The target is a toxin of the MqsR family, from a type II toxin-antitoxin system of Lactobacillaceae. The sequence used here may be only one domain of the protein.

Target sequence: MVNDIEIGMTLARLQTWVARDSFSVVDRQAKHAQAPNRSLIKLAVRDMLKTDFVRKDVDRDRPAEFVWIFITKYGDYYYIKFKFVTGPIKVKFISFHLARK

Starting binder sequence: QKKSFKAALKEFKEKAKKYLAELKRMKKNGKVTEEDLDRIIDKMFDAFFEALSKYSNSISDFIKALKSAIENIEDPEFAAILMNAFNILLRNQ

Computed backbone of the complex, before any changes:
């Protein structure tokens, strides 16, 4: 279970790193899973709300690590899945694509 | 473990002082990289979370005290960077 303080802290950290251009995006081969350009990502993340939070999952490939899922409206709805990583780049977007209805 | 307002604030101030000292050492030894700043910002986010998690009463008054502690940091550039991150945190509380 994830409490409200943790969700708010996670979102603040994400928005801080994205504003500092400290993120990467996983290349997806499927057309519907391809992320938008970096400018749109930065604007959409800036507008994310704590109430857009969906869930926190364990990273299936790295069970000591967590992934975070939000669905946020920026024009259309976007499915946004990310994790914090160690290194010079702080955020990795695993998924950033239009959400199904 | 829950702590009093003063104890939680004191612990936060000590961590901020520690990370400021780390930043000053980096400046003295050469140029501070964006990666170095990001590492310190990340540590300050951990300190914010720890402080908020340890104190559960009047969140609004506690947040004001944390803001004041950042404003009183004796490195204006570092204080400005932390204040920007803190304002993003406030927006999400």
């Amino acid at each position: 279970m994830v409490n409200d303080i943790e969700i708010g802290m996670t979102l603040a950290r994400l928005q801080t790193w994205v504003a500092r251009d400290s993120f990467s995006v996983v290349d997806r081969q499927a057309k519907h899973a391809q992320a938008p350009n970096r400018s749109l990502i930065k604007l959409a993340v800036r507008d994310m709300l704590k109430t857009d939070f969906v869930r926190k999952d364990v990273d299936r490939d790295r069970p000591a690590e967590f992934v975070w899922i939000f669905i946020t409206k920026y024009g259309d709805y976007y499915y946004i899945k990310f994790k914090f990583v160690t290194g010079p780049i702080k955020v990795k977007f695993i998924s950033f694509h239009l959400a199904r209805k | 473990q829950k702590k009093s307002f003063k104890a939680a604030l004191k612990e936060f101030k000590e961590k901020a002082k520690k990370y400021l000292a780390e930043l000053k050492r980096m400046k003295k030894n050469g140029k501070v990289t964006e990666e170095d700043l990001d590492r310190i910002i990340d540590k300050m986010f951990d300190a914010f979370f720890e402080a908020l998690s340890k104190y559960s009463n009047s969140i609004s008054d506690f947040i004001k005290a944390l803001k004041s502690a950042i404003e009183n940091i004796e490195d204006p550039e570092f204080a400005a960077i932390l204040m920007n991150a803190f304002n993003i945190l406030l927006r999400n509380q």

The site runs along a target helix from I5 to R20 and takes in the loop at S22, the helical residue K50 and the loop around P88 and K90. The binder, a 93-residue minibinder, meets it with helices 2 and 4. All structures and outcomes here are computed, and none has been tested experimentally.

Each design is made from, and compared with, the baseline, meaning the best design so far.

## Design 1: position 38

Suppose the binder takes D38→W. Would that be an upgrade for binding?

Prediction: No, a large downgrade. In helix 2, D38 lies against target W17 and forms a salt bridge with target R20. With tryptophan, the model cannot place the binder reliably. Losing the charge, adding bulk or both could be responsible. The baseline keeps D38.

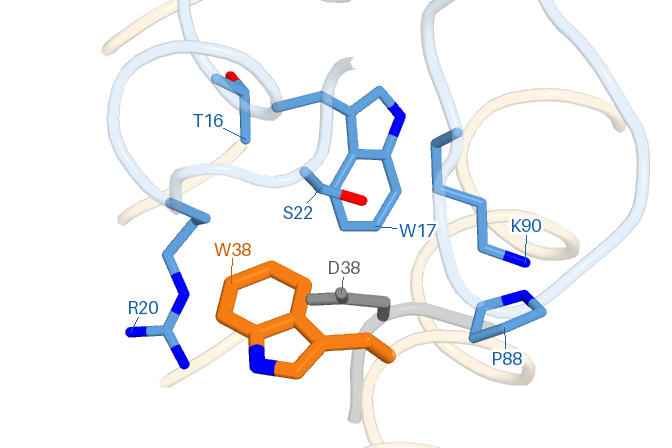
D38→W near target W17, R20 and S22, with the old side chain gray, the new one orange and target residues blue. Here and below, any dashes link polar atoms that lie close in one sampled model; the text follows the consensus of the predictions, so the two can differ.

## Design 2: position 92

Is binding increased, decreased or unchanged by N92→I?

Prediction: Essentially unchanged. N92, in helix 4, touches target L11 and hydrogen-bonds to the backbone at target K50. Isoleucine lacks that bond but rests against target G8, L11, A12 and K50, so broader packing may offset the loss. N92 stays.

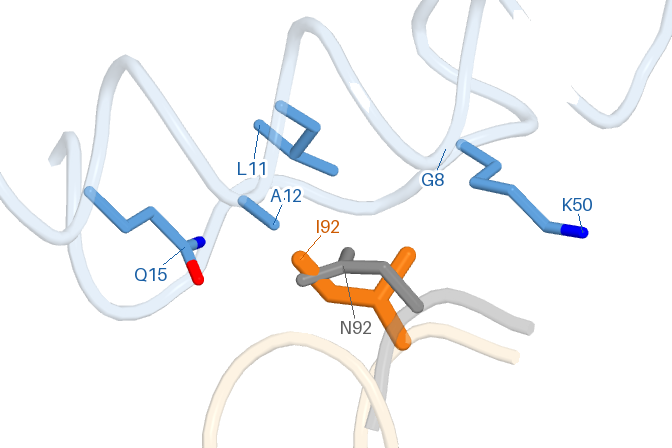
N92→I with target G8, L11, A12, Q15 and K50.

## Design 3: position 34

Does E34→K leave the binder binding better or worse than the baseline?

Prediction: Better. E34, in helix 2, forms a salt bridge with target R20. Lysine instead hydrogen-bonds to that residue's backbone and to target S22, and binder D38 also gains a bond to S22. These bonds to the end of the target helix seem to outweigh the lost charge pair. K34 joins the baseline.

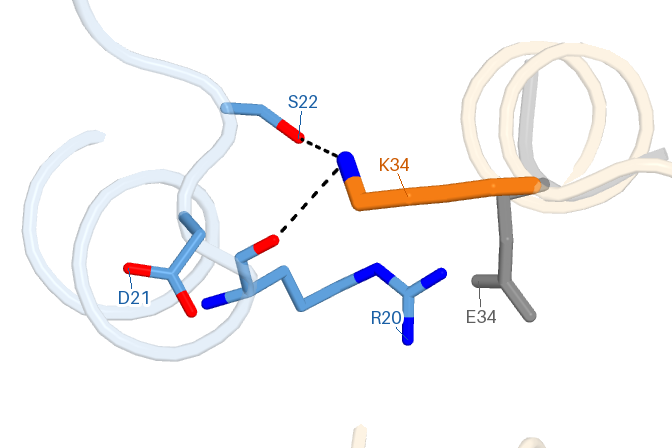
E34→K beside target R20, D21 and S22.

## Design 4: position 45

Might the F45→Q design be expected to bind more poorly?

Prediction: Yes, poorer binding is expected. From helix 2, the F45 ring covers target M9, A12, R13 and T16. Glutamine offers only a hydrogen bond to T16, probably a poor exchange for that much nonpolar cover. F45 stays.

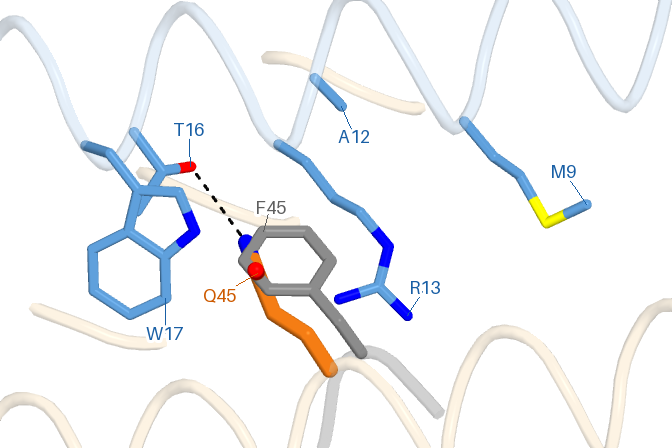
F45→Q among target M9, A12, R13, T16 and W17.

## Design 5: position 45

Would swapping in F45→T be an upgrade?

Prediction: No, a large downgrade. Threonine touches target W17 but none of the ring's former partners, and binder K34 and D38 lose their hydrogen bonds to the target. A short, polar side chain apparently cannot fill this space, and the disturbance reaches along helix 2. The baseline is unchanged.

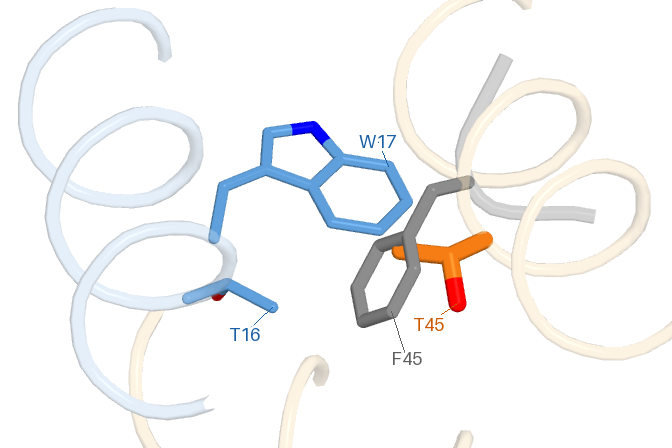
F45→T near target T16 and W17, with the old binder laid onto the new pose.

## Design 6: positions 35, 45 and 85

Taken together, do E35→L, F45→Y and A85→L increase binding, decrease it or leave it unchanged?

Prediction: Greatly decreased. The binder shifts, and Y45 lies against target T16, W17 and R20, away from M9. E35 in helix 2 touches target P88, and A85 in helix 4 grazes target A12 and T16, but neither leucine keeps a lasting contact. Binder K34 also loses its hydrogen bonds. The blame cannot be assigned to one mutation, and none is kept.

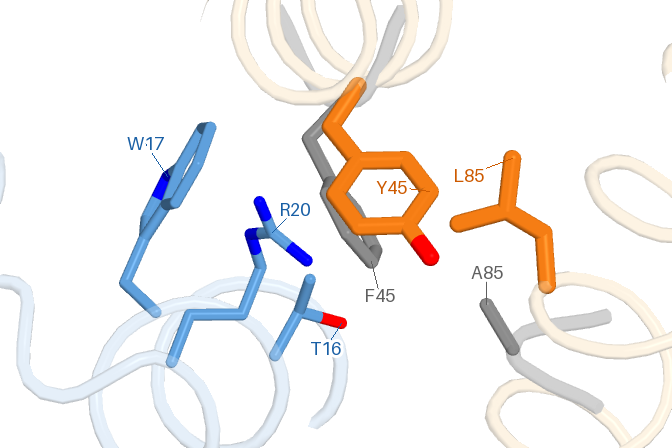
F45→Y and A85→L with target T16, W17 and R20, the old binder laid onto the new pose.

## Design 7: positions 37, 39 and 49

With L37→I, R39→N and F49→E, is binding better or worse than the baseline's?

Prediction: Better. All three sit in helix 2. I37 only brushes target R20, which leucine rests against. N39 hydrogen-bonds to target K90, whereas arginine has no stable partner. E49 gives up the ring's contacts with target I5 and E6, keeps M9 and adds a salt bridge to R13.

Removing a positive charge and adding a negative one plausibly suits these basic target residues, though no mutation can be credited alone. All three enter the baseline.

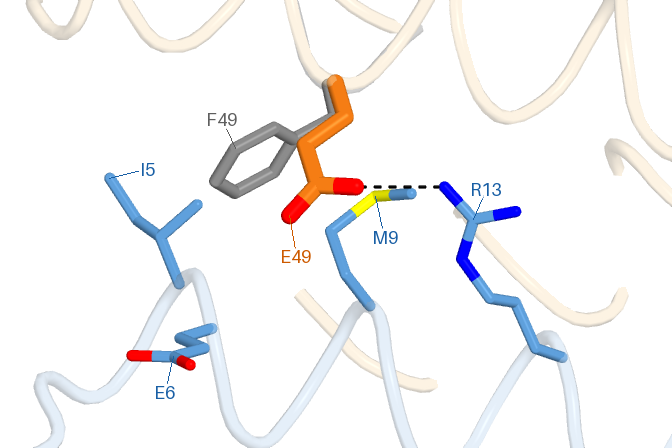
F49→E with target I5, E6, M9 and R13.

## Design 8: positions 37, 45 and 52

Should a design with I37→D, F45→Q and L52→M bind more poorly?

Prediction: Yes, much poorer binding is expected. D37, like isoleucine, only skims target R20. Q45 touches target R13 but loses A12 and T16. L52, in helix 2, lies against target I5 and M9, contacts that methionine does not hold. F45→Q is unfavorable alone in Design 4, so it probably contributes here. The baseline stands.

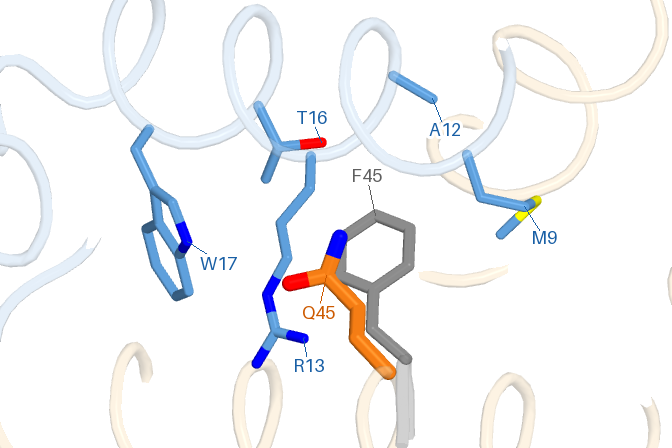
F45→Q with target M9, A12, R13, T16 and W17.

## Design 9: position 42

Suppose we introduce D42→Q. Is that an upgrade?

Prediction: Yes, an upgrade. In helix 2, D42 forms a salt bridge with target R13 and touches target W17. Glutamine keeps both partners, now meeting R13 through a hydrogen bond. Elsewhere, binder R91 gains a bond to target Q15, and binder I88 reaches target T16.

Binder D46 and E49 already pair with R13, so a neutral partner may ease the crowding of negative charge. Q42 is carried forward.

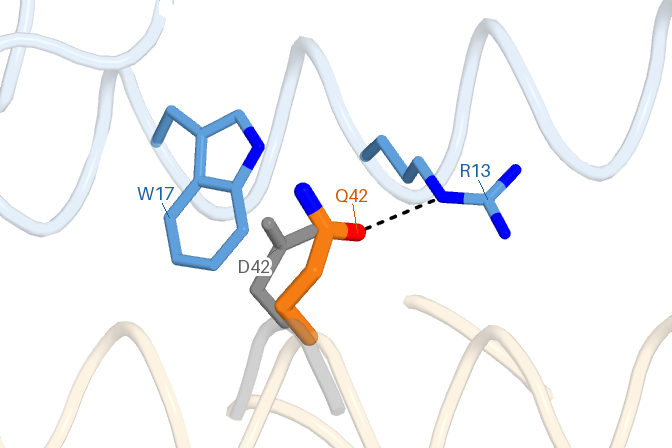
D42→Q beside target R13 and W17.

## Design 10: position 91

How would you classify binding after R91→S: increased, decreased or unchanged?

Prediction: Decreased. R91 reaches from helix 4 to hydrogen-bond with target Q15. Serine instead makes a backbone hydrogen bond with target K50, and binder I88 loses touch with target Q15 and T16. The long arginine may help seat this helix. R91 stays.

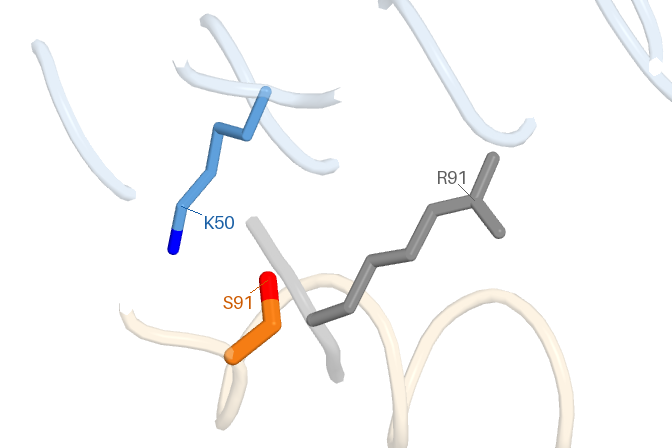
R91→S near target K50, with the old binder laid onto the new pose.

## Design 11: position 41

Is the binder better or worse at binding with I41→V?

Prediction: Worse. Both side chains reach from helix 2 to target W17, so the partner alone does not explain the result. Valine is one carbon smaller and may fit more loosely. Binder K34 also ends up near the like charge of target R20. I41 is retained.

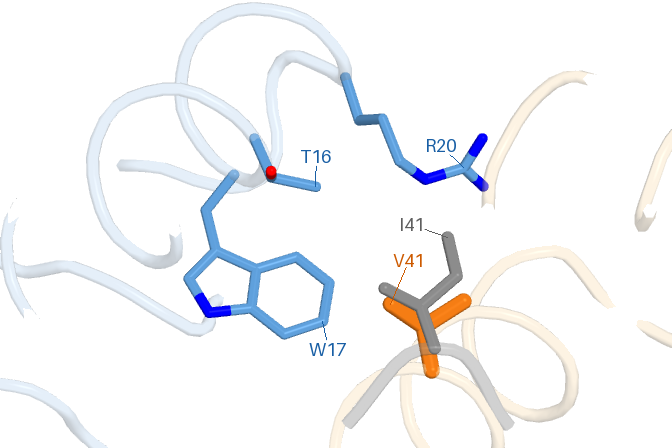
I41→V with target T16, W17 and R20.

## Design 12: positions 41, 49 and 91

Might I41→E, E49→Y and R91→D together weaken binding?

Prediction: Yes, far poorer binding is expected. The model finds no dependable placement, so there are no new contacts to read. The mutations remove the nonpolar residue against target W17, an acid paired with target R13 and the arginine bonded to target Q15. Any of these losses could matter, and the design is set aside.

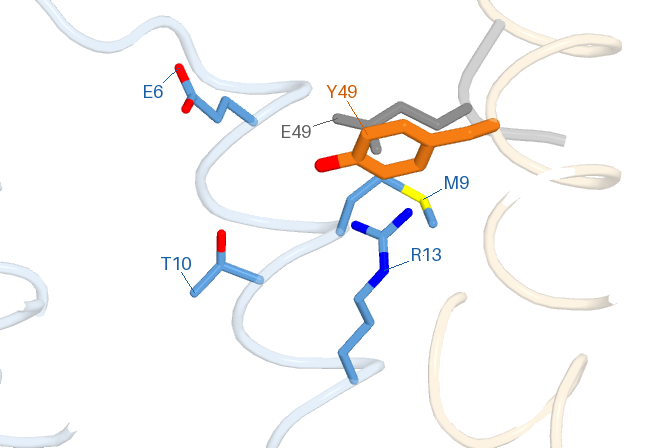
E49→Y near target E6, M9, T10 and R13, with the variant laid onto the earlier design's pose.

## Design 13: positions 45, 48 and 87

Would F45→L, F48→I and N87→D add up to an upgrade?

Prediction: No, more of a wash. L45 keeps target R13 and gains W17, while leaving M9 and T16. F48, in helix 2, rests on target M9, which isoleucine just grazes. Position 87, in helix 4, has no persistent target contact either way. In this combination the two rings seem dispensable, perhaps because their replacements remain nonpolar. The baseline does not change.

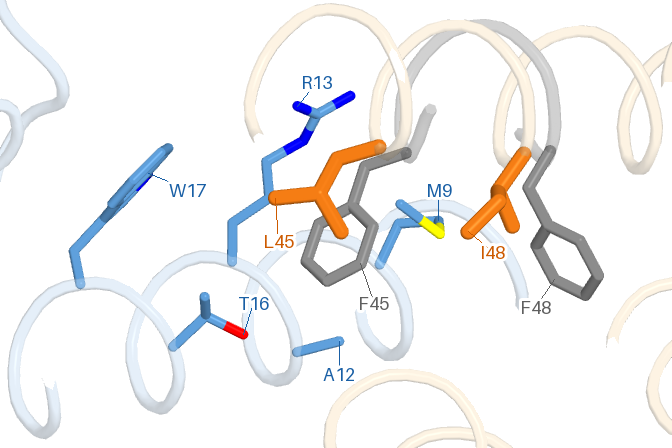
F45→L and F48→I with target M9, A12, R13, T16 and W17.

## Design 14: position 79

Does A79→R raise binding, lower it or leave it unchanged?

Prediction: About unchanged. Neither side chain at this helix 4 position holds a contact with the target, which probably explains the indifference. Binder L52 loses its contact with target M9 at no evident cost. A79 stays.

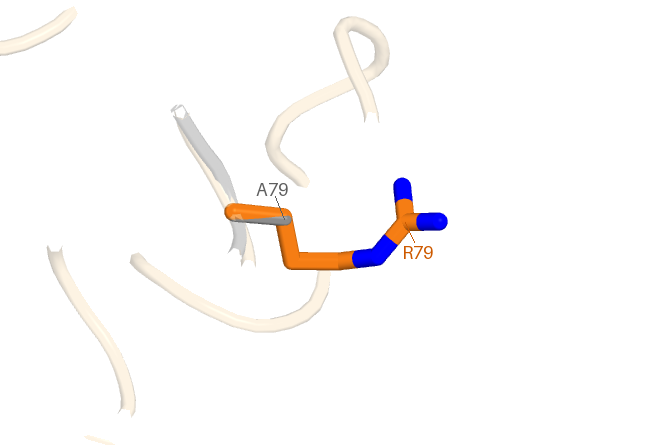
A79→R, with no target residue close enough to be drawn.

## Design 15: positions 41, 52 and 92

Compared with the baseline, does a design carrying I41→W, L52→W and N92→M hold the target better or worse?

Prediction: Far worse. The binder moves on the target. W41 touches target W17 and R20, but W52 loses target I5 and M9. M92 keeps neither asparagine's contacts with target G8, L11 and A12 nor its hydrogen bond to Q15. The added bulk may unseat the helices, though the mutations cannot be judged separately. None is adopted.

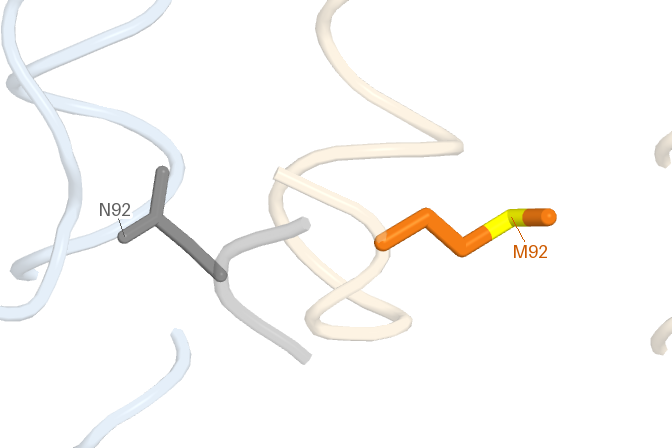
N92→M, with the old binder laid onto the new pose and no target residue close enough to be drawn.

## Design 16: position 48

Would you expect F48→H to bind more poorly?

Prediction: Yes, much more poorly. Histidine still touches target M9, as phenylalanine does, so the contacts explain little. Since isoleucine is tolerated in Design 13, polarity is a likelier cause than size, whether it acts at the interface or within the binder's fold. F48 stays.

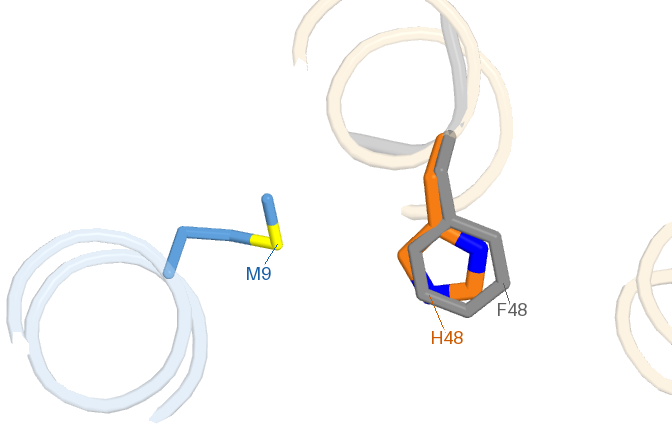
F48→H next to target M9.

## Design 17: positions 39, 81 and 92

Suppose N39→E, I81→L and N92→L come together. Is that an upgrade?

Prediction: No, a large downgrade. E39 turns the hydrogen bond with target K90 into a salt bridge. In helix 4, L81 loses isoleucine's faint contact with target R20, and L92 keeps only target L11. Binder Q42 also loses its bond to target R13. The new charge pair apparently cannot compensate, but the cause is not isolated. The baseline stands.

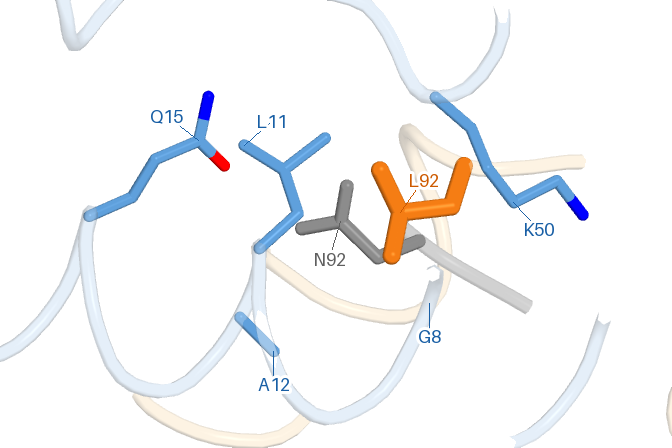
N92→L with target G8, L11, A12, Q15 and K50.

## What the predictions favor

The best design overall is Design 9, which carries E34→K, L37→I, R39→N, D42→Q and F49→E. It is predicted to bind far better than the starting binder, with a confidently modelled interface.

Final binder sequence: QKKSFKAALKEFKEKAKKYLAELKRMKKNGKVTKEDIDNIIQKMFDAFEEALSKYSNSISDFIKALKSAIENIEDPEFAAILMNAFNILLRNQ

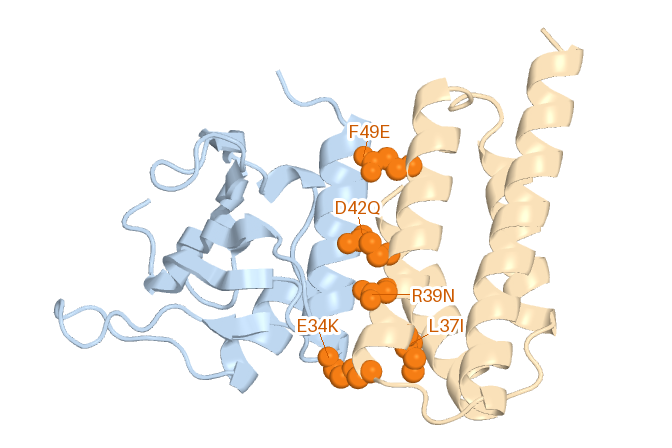
The whole final complex, with the target pale blue, the binder pale orange and side chains that differ from the start as orange spheres.

The predictions favor a nonpolar strip along binder helix 2: I41 against target W17, F45 over target M9, R13 and T16, and F48 and L52 around target M9. Leucine at 45 and isoleucine at 48 are tolerated in combination. In helix 4, binder I88 and L89 extend the strip, though neither is mutated here.

Around it, the predictions favor well-placed polar groups. Binder K34 and D38 engage target R20 and S22. A neutral Q42 joins the acidic D46 and E49 at target R13, and binder N39 meets target K90, although N39 and E49 are supported only as part of a group of mutations. Binder R91 and N92 bond to target Q15, with isoleucine an even trade at 92 in the starting design.

The predictions argue against polar side chains at binder positions 45 and 48, shortening I41 or R91, and tryptophan at 38. Bulky replacements at 41 and 52 are suspect, but appear only together. Nor is a salt bridge automatically the best choice: at 34 and 42, the favored residues replace one with hydrogen bonding.